User: How does this antibody Fv sit on its target, the phosphocarrier protein of [Clostridium] aminophilum?

Target: MISEQVILGVPEGLHLRPANRLCNIAIGFQSSITFRVRESDYNAKSVLSTLGACIRFGDTFEIRCDGPDEQEALKAMCEAVRGELT

Starting design: VH: EVQLQQSGPELVKPGASVKMSCKASGYTFTRYLMHWVKQKPGQGLEWIGFIYPRYGATKYNEKFKGKATLTSDKSSSTAYMELSSLTSKDSAVYYCARTDLVLTGMVYWGQGTTLTVSS VL: DVLMTQTPLSLPVSLGDQASISCRSSQSLALSKDNNVLEWYLQKPGQSPKLLIYKASKRASGVPDRFSGSGSGTDFTLKISRVEAEDLGVYYCFQPFKTPHTFGGGTKLEIK

Predicted starting complex, target first:
Amino acid sequence: MISEQVILGVPEGLHLRPANRLCNIAIGFQSSITFRVRESDYNAKSVLSTLGACIRFGDTFEIRCDGPDEQEALKAMCEAVRGELT
Amino acid sequence: EVQLQQSGPELVKPGASVKMSCKASGYTFTRYLMHWVKQKPGQGLEWIGFIYPRYGATKYNEKFKGKATLTSDKSSSTAYMELSSLTSKDSAVYYCARTDLVLTGMVYWGQGTTLTVSS
Amino acid sequence: DVLMTQTPLSLPVSLGDQASISCRSSQSLALSKDNNVLEWYLQKPGQSPKLLIYKASKRASGVPDRFSGSGSGTDFTLKISRVEAEDLGVYYCFQPFKTPHTFGGGTKLEIK
């Protein structure tokens, strides 16, 4: 399991469209991927869970990846939350 | 080889405005937040806010809203801070600082710009 | 706002001594049990601040191992195991966890 502290760089926050795009990235990995914010964990592979996190521009949170492709997953998720979507 | 080169010292009168610069080199300017920090002479550090040059989006310490305005120019890789309605309380050294990738740590700092507001 | 309180304000030491600096926050900085959003900076005389510690306990690149950070939640400590002359300056704790980001008031390390 690996993790990283990140600041959300998406100006509109993790609303429906950015949340859906992030979820589509996350489901491409075998690893489990969670966000931790305000002492709660959220499933990055669930749009509803991601929306429930209420992460806004400039918020600091943790991304955790655990699995066989965890390094690749963490890199992709960190780039996405900076607003760098492929 | 990351460098943040700040503009030179400013001596201004109360009531004026000043715009200082922070020119970035050695990295992709649009990928990282740029923070601004105030330090009054002989005193501690105070966070002003940050700008994300990719979108021009900003976050301010509420204490500095209406005082400081953060902007950037992608084509010159330069961040700016404008301070308005200057008083002697604005006399300070002002730093720009960049975090490393997704980390929050301010790893790269400019040399500071000294502002003196003479009453 | 998260208030950051450092003690002591001034810390005179002899070369080779251990130094210990405390930082307390008015709110928890724990993002998770093992991840606290707390940083330590050193500003030497006439210089810009320099990052020493991030995540409460992780040394930044190039920082000597005589610097160590510890603590969690609201109570944090920076220790210098063997103070050297180049360690003189003002130490700041900083929280980039909640907006506005805030610094502690600083601790001046002096050689007596």
């Amino acid at each position: 399991m690996i993790s990283e502290q990140v600041i959300l760089g998406v100006p509109e926050g993790l609303h429906l469209r950015p949340a859906n795009r992030l979820c589509n990235i996350a489901i491409g990995f075998q690893s489990s991927i969670t966000f931790r914010v305000r002492e709660s964990d959220y499933n990055a592979k669930s749009v509803l869970s991601t929306l429930g996190a209420c992460i806004r521009f400039g918020d600091t949170f943790e991304i955790r990846c655990d699995g066989p492709d965890e390094q690749e997953a963490l890199k992709a998720m960190c780039e996405a939350v900076r607003g760098e979507l492929t | 080889e990351v460098q943040l080169q700040q503009s030179g010292p400013e001596l201004v009168k109360p009531g004026a405005s000043v715009k200082m610069s922070c020119k970035a080199s050695g990295y992709t300017f649009t990928r990282y937040l740029m923070h601004w920090v105030k330090q009054k002479p002989g005193q501690g550090l105070e966070w002003i806010g940050f700008i994300y040059p990719r979108y021009g989006a900003t976050k301010y310490n509420e204490k500095f809203k209406g005082k400081a305005t953060l902007t950037s120019d992608k084509s010159s890789s330069t961040a700016y801070m404008e301070l308005s309605s200057l008083t002697s309380k604005d006399s300070a050294v002002y730093y720009c600082a960049r975090t490393d990738l997704v980390l929050t740590g301010m790893v790269y700092w400019g040399q500071g710009t000294t502002l003196t507001v003479s009453s | 706002d998260v208030l950051m309180t450092q003690t002591p304000l001034s810390l005179p030491v002899s070369l080779g001594d251990q130094a210990s600096i405390s930082c307390r926050s008015s709110q928890s900085l724990a993002l998770s049990k093992d991840n606290n959003v707390l940083e330590w900076y050193l500003q030497k005389p006439g210089q810009s601040p320099k990052l020493l510690i991030y995540k409460a306990s992780k040394r930044a690149s190039g920082v000597p191992d005589r610097f160590s950070g510890s603590g969690s939640g609201t109570d944090f400590t920076l220790k210098i195991s063997r103070v050297e002359a180049e360690d003189l300056g003002v130490y700041y704790c900083f929280q980039p966890f909640k907006t506005p980001h805030t610094f502690g008031g600083g601790t001046k390390l002096e050689i007596k």

Advisor: Every structure and binding outcome here comes from computation, with nothing measured. Numbering is sequential along each chain. Binder residues are marked heavy or light, and unmarked ones are the target's.

Heavy CDR-H2 covers the target's loops: heavy Phe50, Tyr52, Ala57 and Lys59 surround Phe57, while heavy Tyr55 meets Pro11. Heavy Arg31 forms a salt bridge with Glu84, and heavy Val102 touches Glu4, Val6 and Cys78. The light chain, chiefly CDR-L1, lies across the strands carrying Gln5, Thr60 and Glu62. This design is the initial baseline, and any variant predicted to be better replaces it.

User: Does light V37H damage the interface?

Advisor: Yes, predicted binding suffers badly. Light Val37 rests against Gln5 and Thr60, whereas the histidine variant has no reliable pose. A larger, polar ring may not fit between those strands.

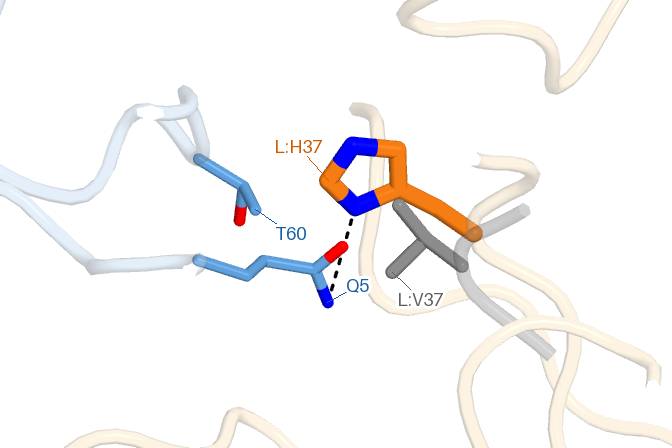
Light V37H beside Gln5 and Thr60, with the old side chain gray, the new one orange and target residues blue. These views use one predicted model apiece and draw its polar contacts as dashes; the text follows the consensus of the predictions, so the two can differ.

User: Does light L31A bind more tightly than the baseline?

Advisor: No, predicted binding is weaker. Light Leu31 lies against Gln5, Phe61 and Glu62. Alanine keeps the backbone hydrogen bond to Arg36 but loses that packing, probably because a methyl group cannot reach across the strand surface.

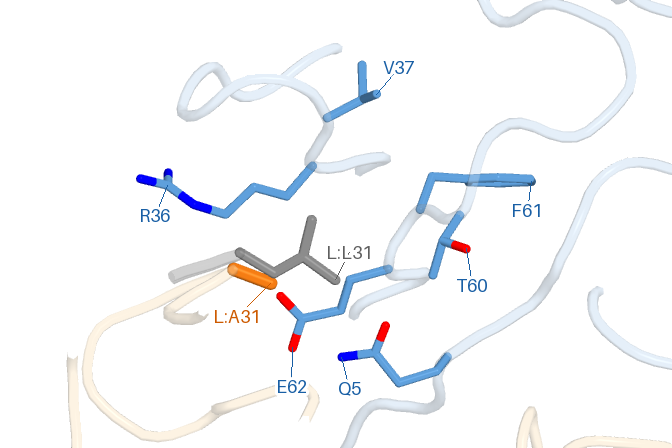
Light L31A with Gln5, Arg36, Thr60, Phe61 and Glu62.

User: Does heavy A57L with light N35Q/V37Q sacrifice binding strength?

Advisor: Yes, predicted strength falls sharply. In the baseline, heavy Ala57 touches Pro11 and Phe57, light Asn35 hydrogen-bonds to Glu62, and light Val37 meets Gln5 and Thr60. The variant cannot be placed with confidence. Each substitution enlarges a contacting side chain, so crowding is plausible, though none can be singled out.

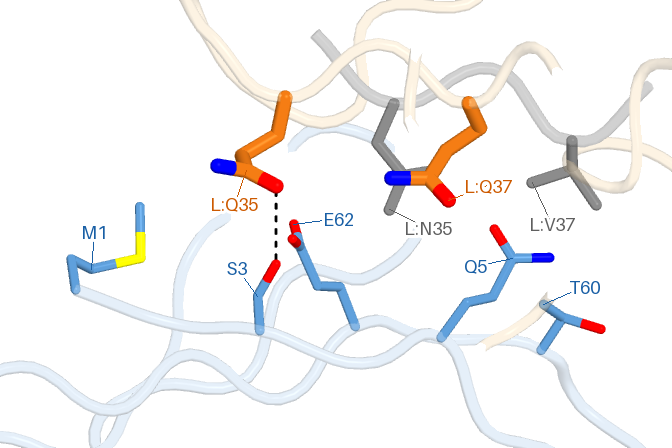
Light N35Q/V37Q near Ser3, Gln5, Thr60 and Glu62.

User: Is light K58N harmful or helpful?

Advisor: Harmful, the prediction suggests. Neither residue at this CDR-L2 position makes lasting contact with the target. Elsewhere, light Ser32 gains contact with Arg36 and heavy Val102 loses Val6, but these shifts offer no clear explanation.

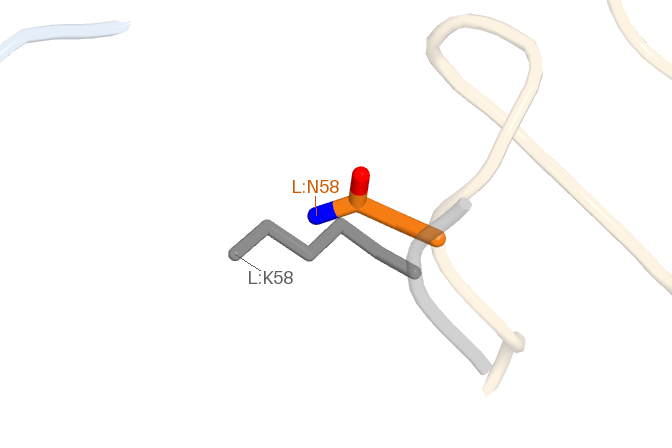
Light K58N, with no target residue close enough to draw.

User: With light S28W, would the binder hold the target more firmly?

Advisor: No, less firmly in the model. Serine and tryptophan alike only graze Glu39 from CDR-L1, so the large ring finds little to bury itself against. Heavy Thr104 gains contact with Gln5, and the contacts leave the decline unexplained.

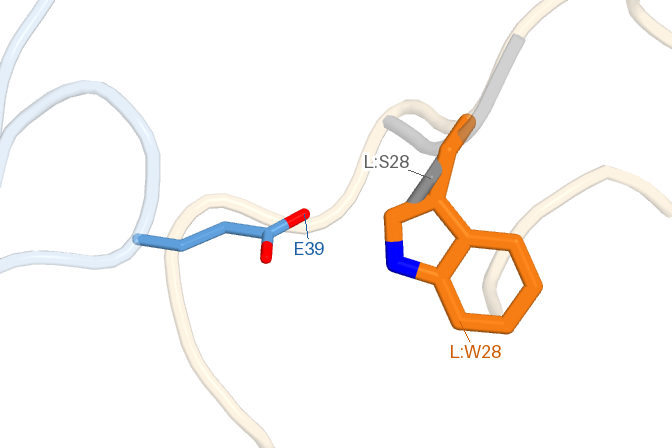
Light S28W near Glu39.

User: Does heavy L101P with light S32Y/F97V damage the interface?

Advisor: No, it is predicted to benefit binding, and this variant becomes the baseline. Heavy Leu101 only brushes Arg82, while the proline's backbone hydrogen-bonds to that of Ile7. Light Ser32 bonds to Glu62 and Arg64; tyrosine instead spreads over Arg36, Glu39, Ser40 and Asp41, bonding to Asp41. Light Val97 exchanges the phenylalanine's packing against Thr60 for a backbone bond there.

Backbone pairing along the strands and wider aromatic coverage may outweigh the loss of the salt bridge from light Lys55 to Glu4, but the credit belongs to the set.

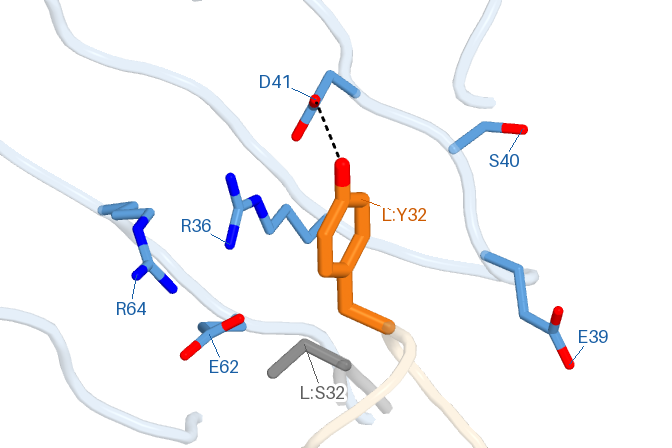
Light S32Y with Arg36, Glu39, Ser40, Asp41, Glu62 and Arg64.

User: Does heavy T58P bind more tightly than this baseline?

Advisor: Yes, it is predicted to bind more tightly and is carried forward. Both residues merely skim Phe57, and some contacts elsewhere disappear, so the contacts do not account for the gain. Proline restricts the backbone and might steady CDR-H2 between heavy Ala57 and Lys59.

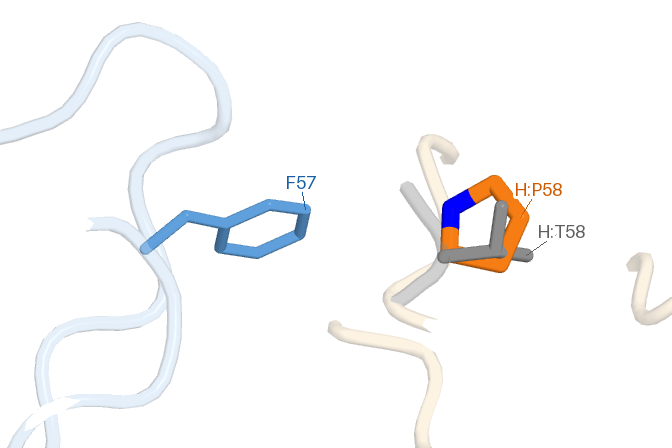
Heavy T58P beside Phe57.

User: Does heavy Y52K/L103S with light Y32I sacrifice binding strength?

Advisor: No, predicted strength is about the same, and the baseline stays. Heavy Lys52 preserves the tyrosine's hydrogen bond to the Arg82 backbone, while leaning on Phe57 instead of Gly9. Heavy Ser103, like the leucine, hardly reaches the target. Light Ile32 keeps Arg36 but gives up Glu39, Ser40 and Asp41. The tyrosine's wider reach may be dispensable, or the changes may offset one another.

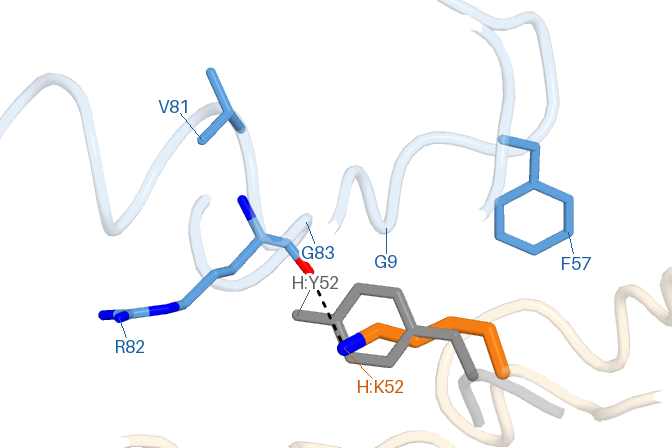
Heavy Y52K with Gly9, Phe57, Arg82 and Gly83.

User: Is light V97P harmful or helpful?

Advisor: Very harmful, by prediction. The backbone bond to Thr60 survives, but heavy Pro101 loses its bond to Ile7, heavy Arg31 its salt bridge with Glu79, and heavy Val102 its contact with Arg82. Heavy Lys59 also approaches Arg56, a like charge. A second proline directly after light Pro96 may reshape CDR-L3 and shift the whole binder.

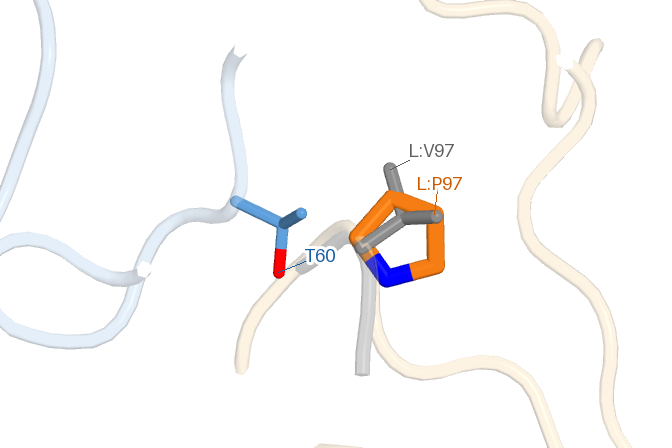
Light V97P beside Thr60.

User: With heavy M106E and light L31F/V97F, would the binder hold more firmly?

Advisor: Yes, more firmly in the model, making this the new baseline. Light Leu31 touches Thr60, Phe61 and Glu62 and forms a backbone bond with Glu39. Phenylalanine drops that bond but extends the packing to Gln5 and Arg36, while light Asn36 gains a backbone bond to Gln5. Light Tyr32 lets go of Glu39 and Asp41.

Light Phe97, the starting residue restored, only brushes Thr60 and lacks the valine's backbone bond. Heavy position 106 has no lasting target contact before or after. The ring at light position 31 is a plausible contributor, since it can lie flat across the strands, but this variant does not isolate it.

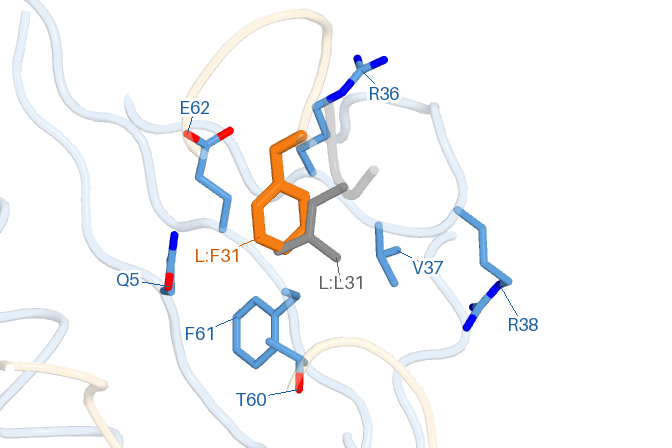
Light L31F with Gln5, Arg36, Thr60, Phe61 and Glu62.

User: Does heavy P101L/V102T/L103P damage the interface?

Advisor: Yes, predicted binding suffers severely. Heavy Leu101 retains the backbone bond to Ile7, so that bond does not require proline. Heavy Thr102 keeps Glu4 and gains Val6 but loses the valine's contacts with Cys78 and Arg82. In this baseline, heavy Leu103 touches Gln5 and Ile7 and pairs with the Gln5 backbone; proline keeps only side contact with Gln5. Proline has no backbone NH to donate, which could break the strand pairing, though the other substitutions may share the blame.

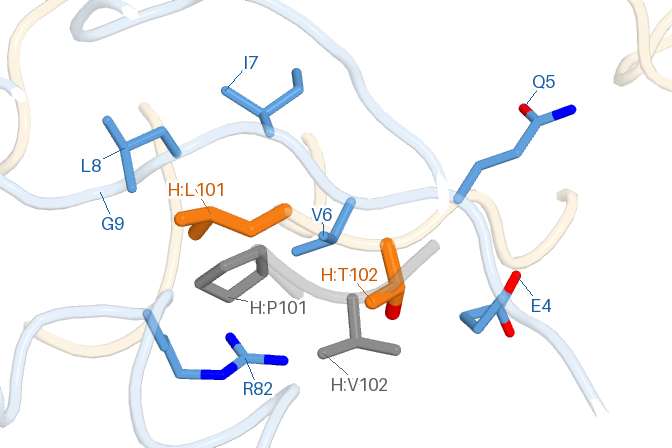
Heavy P101L/V102T with Glu4, Gln5, Val6, Ile7 and Arg82.

User: Does light F31R bind more tightly than the baseline?

Advisor: No, binding is expected to be weaker. Arginine touches only Arg36, giving up Gln5, Thr60, Phe61 and Glu62, and light Asn35 and Asn36 lose their bonds to Gln5. No salt bridge forms with Glu62. This single substitution suggests that the site prefers a broad nonpolar surface to a flexible, charged side chain.

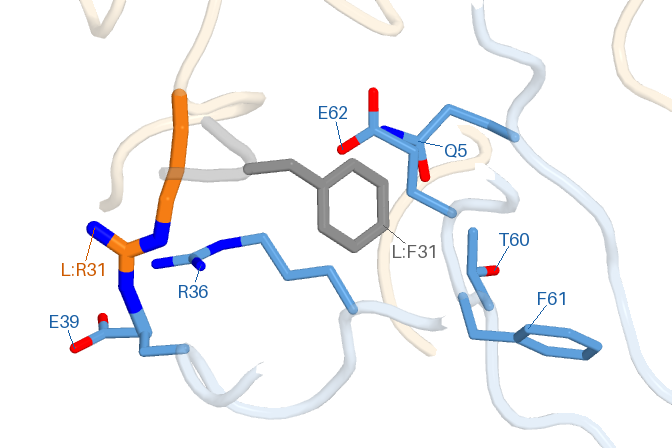
Light F31R with Gln5, Arg36, Thr60, Phe61 and Glu62.

User: Does light N35Y/K55A/F97S sacrifice binding strength?

Advisor: Yes, a great deal of predicted strength is lost. Light Tyr35 leans on Gln5 without the asparagine's hydrogen bonds to Gln5 and Glu62. Light Ala55 loses the lysine's contact with Gln5 and its salt bridge with Glu4, which is present again in this baseline. Light Ser97 gains a backbone bond to Thr60. Dismantling the polar network around Gln5 probably matters, although the individual costs cannot be separated.

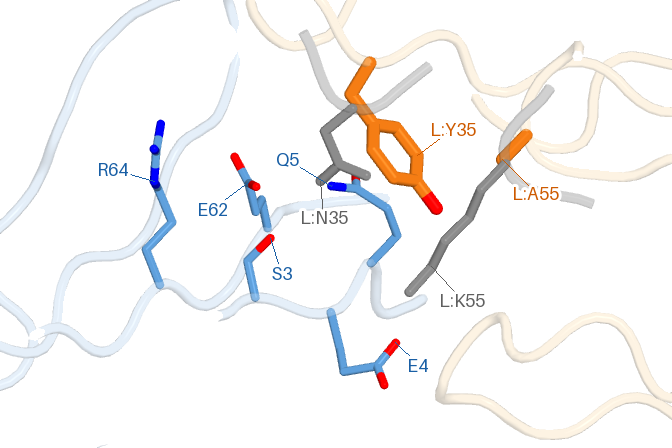
Light N35Y/K55A with Glu4, Gln5 and Glu62.

User: Is heavy Y52L with light F31T/P96Y harmful or helpful?

Advisor: Harmful, according to the model. Heavy Leu52 still touches Gly9, but its side chain cannot hydrogen-bond, and the link to the Arg82 backbone disappears. Light Thr31 bonds to Gln5 and Glu62 in place of the ring's broad packing, while light Asn35 loses its bond to Gln5. Light Tyr96 keeps the proline's backbone bond to Thr60. The new polar contacts apparently fail to repay the combined losses.

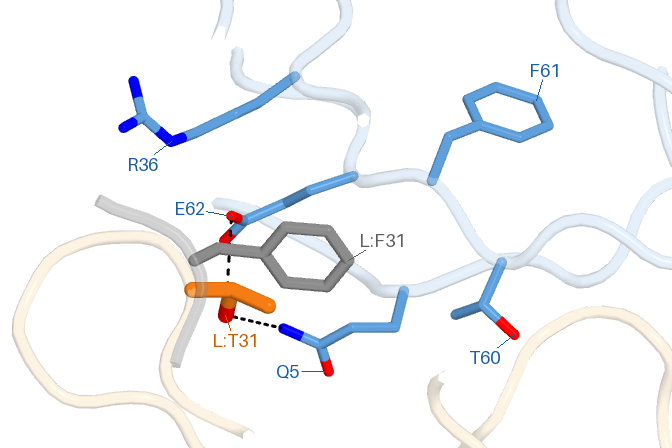
Light F31T with Gln5, Arg36, Thr60, Phe61 and Glu62.

User: With light F31E/V37N/P96S, would the binder hold more firmly?

Advisor: No, a looser hold is predicted. Light Glu31 touches only Arg36, without a salt bridge, and light Asn37 scarcely reaches Gln5, which the valine rests against. Light Ser96 preserves the backbone bond to Thr60. As with arginine at light position 31, light Asn35 and Asn36 lose their bonds to Gln5. This suggests that the ring helps position the loop, though the accompanying substitutions may contribute.

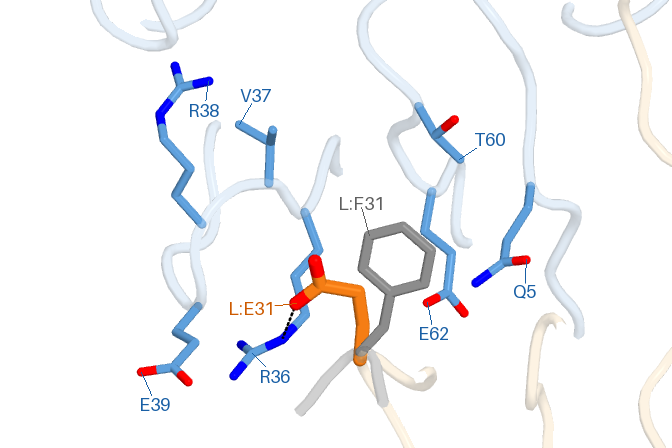
Light F31E with Gln5, Arg36, Thr60 and Glu62.

User: Which design is best overall?

Advisor: The one carrying heavy T58P/L101P/M106E and light L31F/S32Y, with light position 97 back at phenylalanine. It is predicted to bind far better than the start, with a confidently modelled interface.

Final design: VH: EVQLQQSGPELVKPGASVKMSCKASGYTFTRYLMHWVKQKPGQGLEWIGFIYPRYGAPKYNEKFKGKATLTSDKSSSTAYMELSSLTSKDSAVYYCARTDPVLTGEVYWGQGTTLTVSS VL: DVLMTQTPLSLPVSLGDQASISCRSSQSLAFYKDNNVLEWYLQKPGQSPKLLIYKASKRASGVPDRFSGSGSGTDFTLKISRVEAEDLGVYYCFQPFKTPHTFGGGTKLEIK

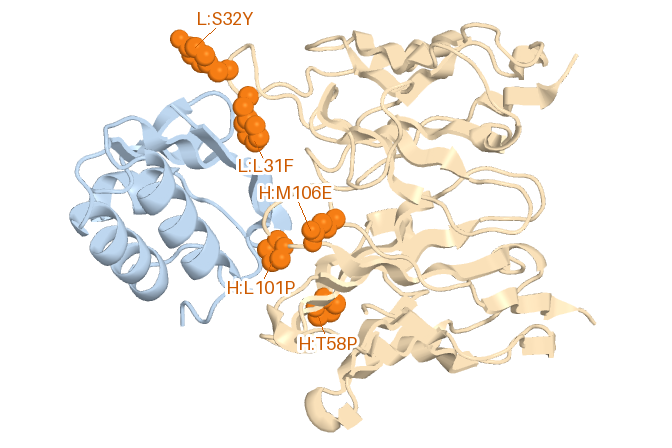
The final complex, with the target pale blue, the binder pale orange and side chains that differ from the start as orange spheres.

User: What does this target want from a binder?

Advisor: On the strands, the predictions favor a large nonpolar side chain at light position 31, with phenylalanine covering the surface around Gln5, Arg36 and Thr60. Beside it, they favor compact light Val37, light Asn35 bonding to Gln5 and Glu62, and positively charged light Lys55 facing Glu4. In CDR-H3, they favor a backbone that pairs with Ile7 and Gln5 through heavy Pro101 and Leu103, with nonpolar heavy Val102 against Cys78.

Over the loops and helix, the best model uses aromatic heavy Phe50 and Tyr55 against Phe57 and Pro11, and a hydrogen-bond donor at heavy position 52 for the Arg82 backbone. Heavy Arg31, Arg54 and Asp100 pair with Glu79, Glu84 and Arg82, though these binder positions go untested. Proline is favored at heavy position 58 despite little direct contact.

The predictions disfavor small or charged residues at light position 31, histidine at light position 37, proline at light position 97, and the peripheral substitutions light S28W and K58N. Other polar residues at light position 37, larger ones at light position 35 and proline at heavy position 103 also look unfavorable, although that evidence comes only from combined substitutions.